# Mutating a nanobody against a cystatin domain-containing protein

The target, a cystatin domain-containing protein from Euteleosteomorpha: MEVKMLLLLTALEVGRAAGRHHGLSMPGSPSNISRNDATLQQVVLNAAHSFNNQSNDAFLFKPSAIHRAQRQVVKGIRYIVDFQISRTVCHKRDHIKDLSKCDLQPSGRLHQTFQCHLELWVIPWKHQSEILELLCKP

The starting nanobody (VHH): QVQLQESGGGLVQPGGSLRLSCAASGFTFSSSYMRWYRQAPGEEREFVAFINRSGGWTNYADSVKGRFTISRDNGKNTLYLQMNSLKPEDTAVYFCVALDNGLDESWGQGTQVTVSS

Here is the predicted structure of the unmutated complex.
């Protein structure tokens, strides 16, 4: 439920990009995305929210690196992203929604990083996106 | 020809359990993402559960979390839904849904689950 609301906002932004590339709708090969792409940054941010919603950790995690990202035109757009999330100083119970305001934990006992693999399906004509896979490992 | 055949539905008392199965053929099951949906009379289809290709990642509707468990056996081309602590609100036709590697959807015919005293 919560993931659907956040992904709706992402789907609208990605929908505009997909509409711009309509003439490139050949089904096929994934293509690489710049790690600095604004849409990709929002994609990984929304994935971190999904991780936090299911996590039992006392602190919120936020994206800390993107290792690899691909985009594929299918029935919609599939994102395939390898990225990293790291524990912040923000407590989950404080309900902070803007993770950019949360500094990362410094080196030490509270520092924690997960390596994540995301597959996301963006369906522009439904104004929806669906996580197909989000696997995070220490 | 994609084929999805659900089974295991039936009548059960509140608090009871059922295990649904979905036998799949006509596509590469191990490369698909799988879902369960349900539809109560007069209602729209409702998402129930999702499982990735390997079975290592799952997601559930809030209304079933902690009570339902989705699983798959890629060696037997079979998807499962274990339903525990059943409530009258779980009464619906349950559909097996496949999402293949190209993200095309295929739907089964459904199996009826009725939870009644």

The site lies mostly on target strands, where hydrophobic Trp121 meets charged Arg78 and Glu119, and a stretch from Glu130 to Leu135 mixes acidic and aliphatic side chains. A target loop adds Val74 and Lys75.

All structures and binding effects here are computed, not measured. Numbering runs sequentially along each chain rather than following an antibody scheme. Each candidate is compared with the incumbent, the best design so far.

## Arg53Tyr

In the binder's CDR2, Arg53 forms salt bridges with target Glu119 and Glu133, while lying near the like-charged target Arg78. Tyrosine is predicted to impair binding severely. The candidate has no reliable pose, so lost charge pairing is only a plausible explanation.

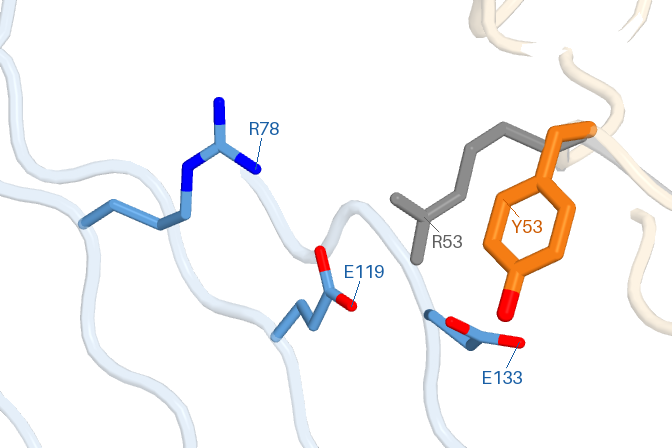
Arg53Tyr laid onto the incumbent's pose, with the old side chain gray, the new one orange, and target Arg78, Glu119 and Glu133 blue. Each close-up shows one of several predicted models, with close polar atoms joined by dashes; only those that persist from model to model count as bonds in the text.

## Arg53His

Histidine replaces the same salt-bridging arginine. This too is expected to hurt badly, and again the pose is uncertain. Neither ring offers arginine's flexible reach and dependable positive charge, which may explain both results. Arg53 stays.

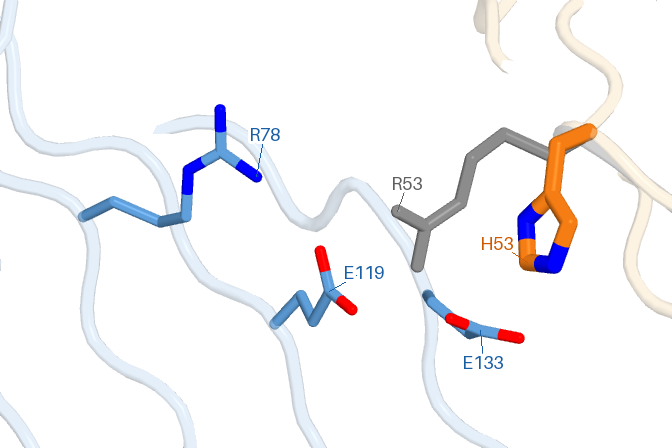
Arg53His laid onto the incumbent's pose, with target Arg78, Glu119 and Glu133.

## Phe50Arg

Phe50 in CDR2 rests against target Leu132. Arginine here is predicted to improve binding, and this candidate becomes the incumbent. Arg50 lies along target Glu130 and forms a salt bridge with it, while binder Asn52 gains packing against target Glu133. The charge pair is apparently worth more than the hydrophobic contact it replaces.

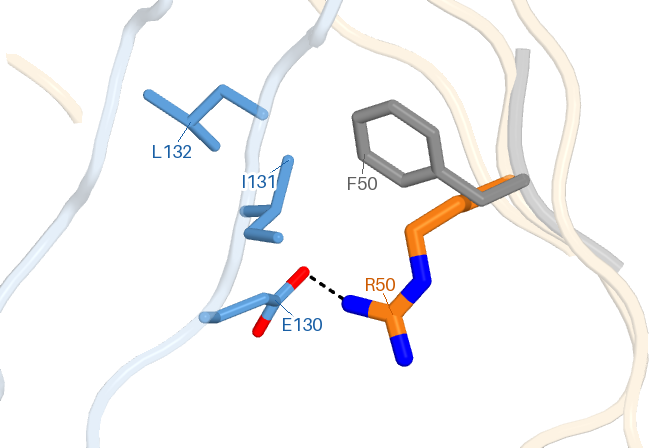
Phe50Arg with target Glu130, Ile131 and Leu132.

## Gly102Ala

Gly102 in CDR3 only grazes target Val74, Lys75 and Arg78. With alanine, predicted binding is about the same, so glycine stays. The contacts remain marginal, suggesting that a methyl group adds too little to engage this surface.

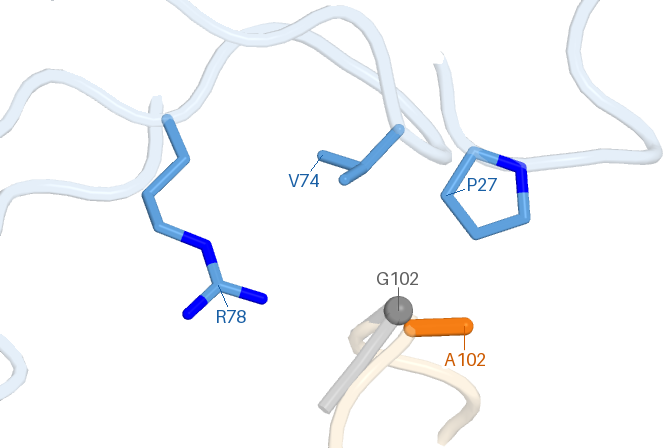
Gly102Ala with target Pro27, Val74 and Arg78.

## Gly56Lys

Gly56 in CDR2 just brushes target Leu135. Lysine is expected to make little difference and is not kept. Despite its length and charge, it finds no new partner.

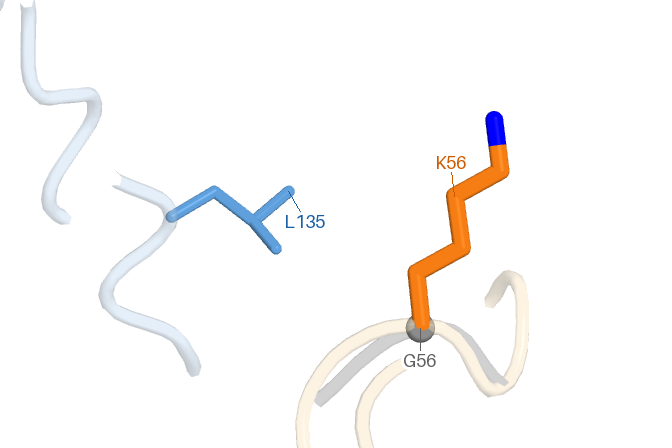
Gly56Lys with target Leu135.

## Leu99Ile

Leu99 in CDR3 sits against target Trp121. Its isomer isoleucine is predicted to impair binding, and the incumbent stands. Yet Ile99 touches both Trp121 and Leu132, and binder Tyr33 and Arg50 gain hydrogen bonds to target Arg78 and the Ile131 backbone, respectively. These contacts do not explain the loss.

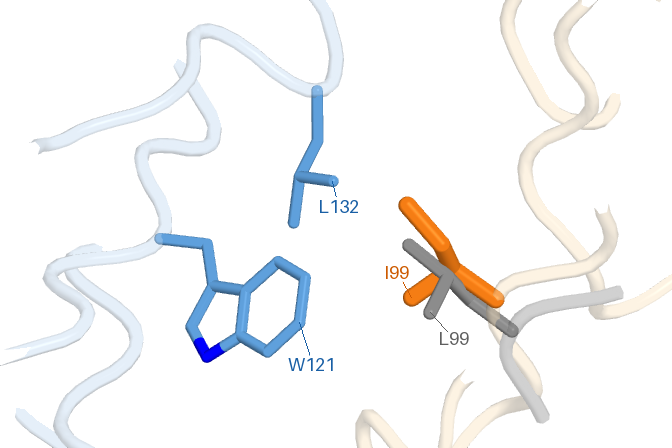
Leu99Ile with target Trp121 and Leu132.

## Asn52Leu

Asn52 in CDR2 lies against target Glu133 and hydrogen-bonds to it. Leucine, similar in size but nonpolar, is expected to hurt greatly and is dropped.

Leu52 touches target Glu133 and Leu134, but its side chain cannot hydrogen-bond. Binder Trp57 also loses its packing against target Leu132 and Glu133 and its bond to the Leu134 backbone, while it and binder Thr58 pick up target Gln54. The asparagine probably helps position Trp57 as well as making its own bond.

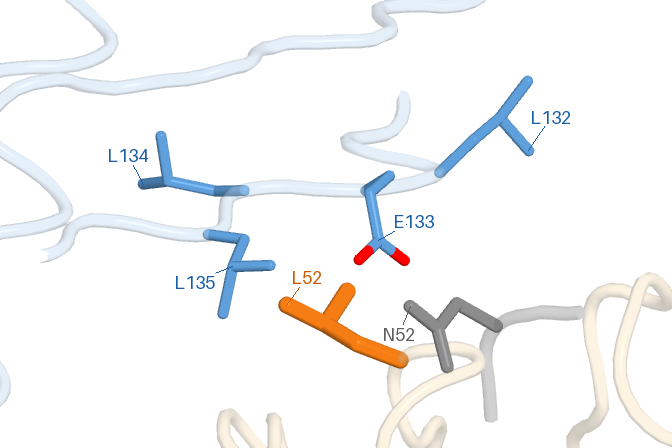
Asn52Leu with target Leu132, Glu133, Leu134 and Leu135.

## Asp100Trp

Asp100 in CDR3 has no lasting contact with the target. Tryptophan leaves predicted binding essentially unchanged and is not adopted. The large ring finds no steady partner either, and binder Asn101 and Leu103 lose their contacts with target Arg78 at no evident net cost.

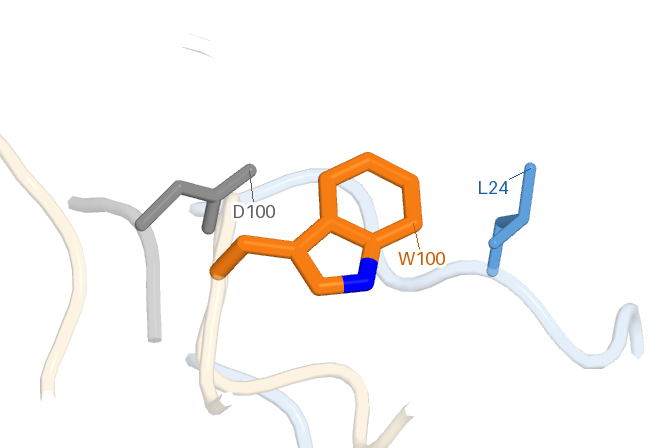
Asp100Trp with target Leu24.

## Gly102Asn

Binder Gly102, still skimming target Val74, Lys75 and Arg78, now becomes asparagine. The mutation is expected to help and joins Arg50 in the incumbent. Asn102 nestles against target Pro27 and Val74, and its backbone hydrogen-bonds to that of target Lys75. Reaching farther than alanine, it may settle CDR3 where the backbones can pair.

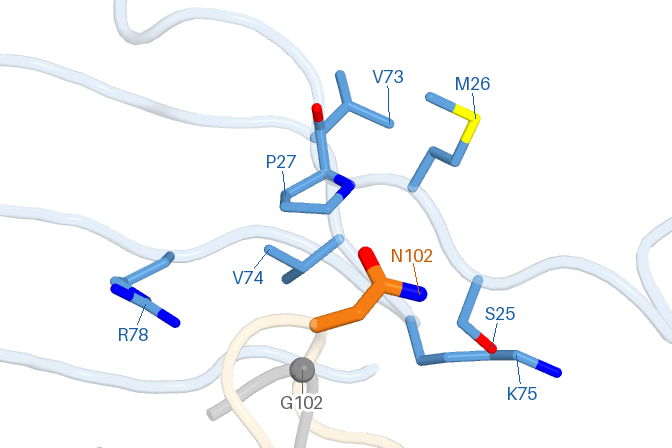
Gly102Asn with target residues including Pro27, Val74, Lys75 and Arg78.

## Leu103Trp

Leu103 in CDR3 contacts target Val74, Arg78, Trp121 and Leu132. Tryptophan is predicted to improve binding and is carried forward.

Trp103 keeps those partners and adds target Lys75, while binder Leu99 now reaches target Leu132. A broad indole likely suits this mix of hydrophobic and long basic side chains. There are trade-offs: binder Arg53 loses its salt bridge to target Glu119, binder Asn101 its backbone bond to target Arg78, and binder Asn102 its contact with target Pro27. Binder Glu105 also comes near the like-charged target Glu130.

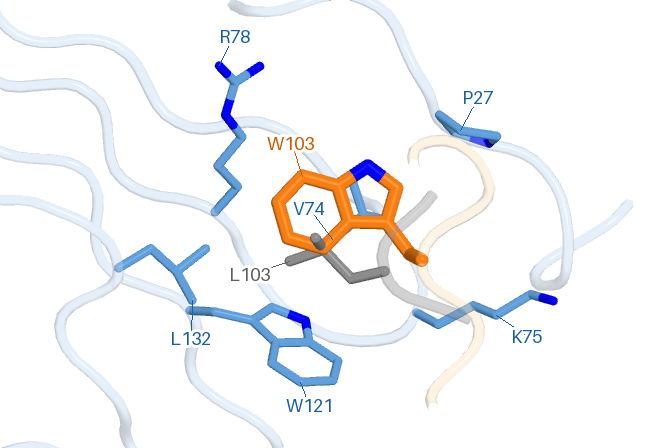
Leu103Trp with target Pro27, Val74, Lys75, Arg78, Trp121 and Leu132.

## Asp104Ser

Asp104 in CDR3 forms a salt bridge with target Lys75. Serine is expected neither to help nor to hurt appreciably, so aspartate remains. Ser104 hydrogen-bonds to the same lysine, which seems an adequate substitute.

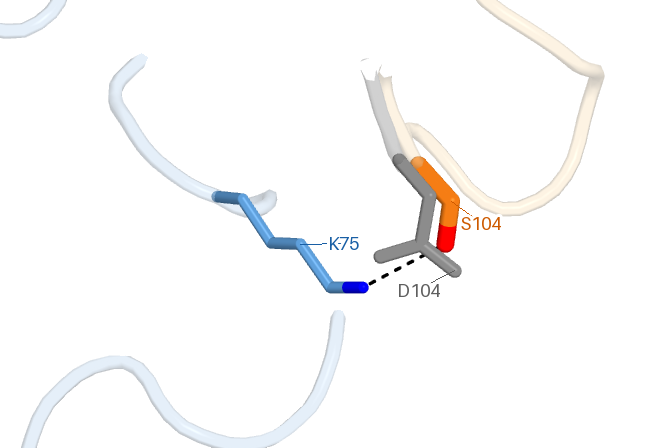
Asp104Ser with target Lys75.

## Arg35Tyr

From CDR1, Arg35 makes a salt bridge to target Glu130. The switch to tyrosine is predicted to impair binding and is set aside. Tyr35 touches and hydrogen-bonds to Glu130, but a neutral partner probably serves this carboxylate less well. Binder Leu99 also loses contact with target Leu132.

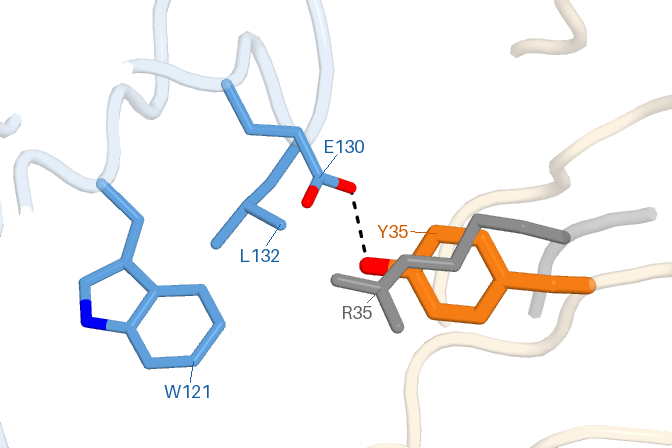
Arg35Tyr with target Trp121, Glu130 and Leu132.

## Trp57Thr

Trp57 in CDR2 spans target Ile131 through Leu135 and hydrogen-bonds to the Leu134 backbone. Threonine is expected to hurt severely, so tryptophan stays.

Thr57 hydrogen-bonds to Glu133 but covers only that residue and Leu135. The pose shifts, and binder Arg50 trades its salt bridge with target Glu130 for contact with Ile131, while binder Tyr37 bonds to Glu130. The large ring likely anchors the nanobody along this strand.

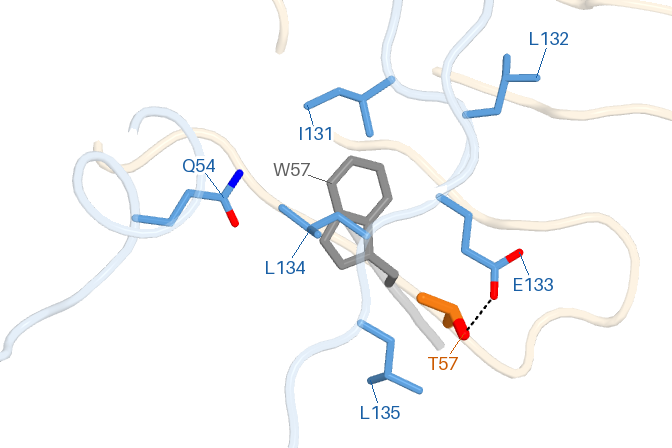
Trp57Thr with target Gln54 and Ile131 through Leu135.

## Leu99Phe

Binder Leu99 now touches target Trp121 and Leu132. Phenylalanine is predicted to impair binding greatly and is not kept. Phe99 holds no steady target contact, and binder Arg53 regaining its bridge to target Glu119 does not compensate. Together with isoleucine, this suggests that leucine's shape matters beyond its hydrophobicity.

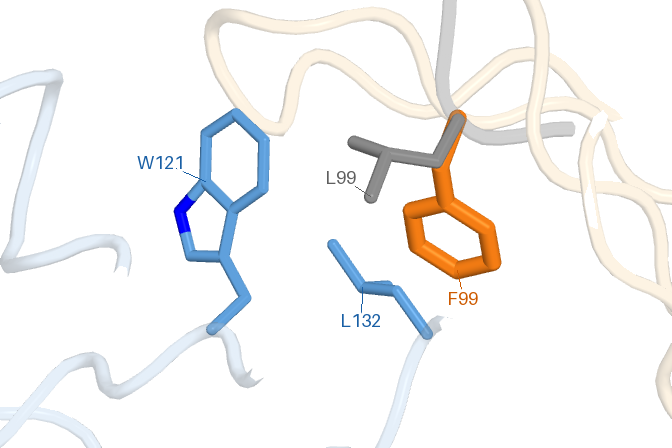
Leu99Phe with target Trp121 and Leu132.

## Arg50Tyr

Binder Arg50, paired with target Glu130, changes to tyrosine. This is expected to hurt badly, leaving the incumbent in place. Tyr50 rests against target Leu132 and bonds to its backbone, but the salt bridge is gone, and binder Asn52 and Leu99 lose packing against target Glu133 and Leu132, respectively. As the comparison with phenylalanine also suggests, this position seems to prefer positive charge to an aromatic ring.

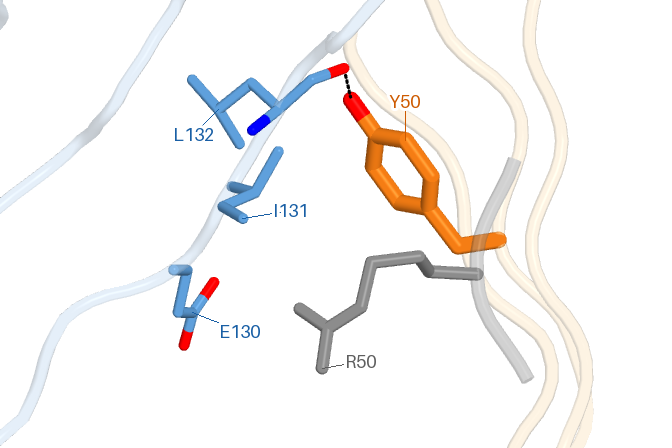
Arg50Tyr with target Glu130, Ile131 and Leu132.

## What this target wants

The best design carries Phe50Arg/Gly102Asn/Leu103Trp. Its interface is modelled with confidence, and it is predicted to bind far better than the start.

Its sequence: QVQLQESGGGLVQPGGSLRLSCAASGFTFSSSYMRWYRQAPGEEREFVARINRSGGWTNYADSVKGRFTISRDNGKNTLYLQMNSLKPEDTAVYFCVALDNNWDESWGQGTQVTVSS

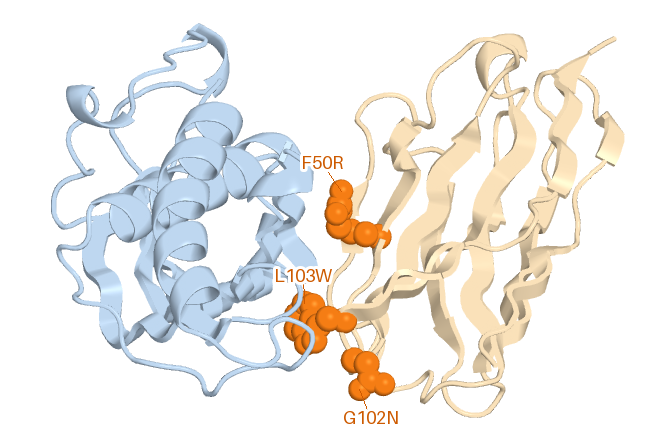
The final complex, with the target pale blue, the binder pale orange and the mutated side chains as orange spheres.

The predictions favor tryptophans at binder positions 57 and 103, the first along target Ile131 to Leu135 and the second between the target's Val74 loop and Trp121, supported by leucine at binder position 99. They also favor arginines at binder positions 35 and 50 facing target Glu130, and asparagine at binder position 52 bonding to target Glu133. Binder Asn102 and Arg53 are preferred to the alternatives tried, although the former's contacts and the latter's salt bridges are not evident in the final model.

The changes to avoid in the binder are aromatic replacements for those arginines, a nonpolar residue at 52, a small one at 57, and a reshaped side chain at 99. The mutations tried at 56, 100 and 104 are tolerated but bring no predicted gain.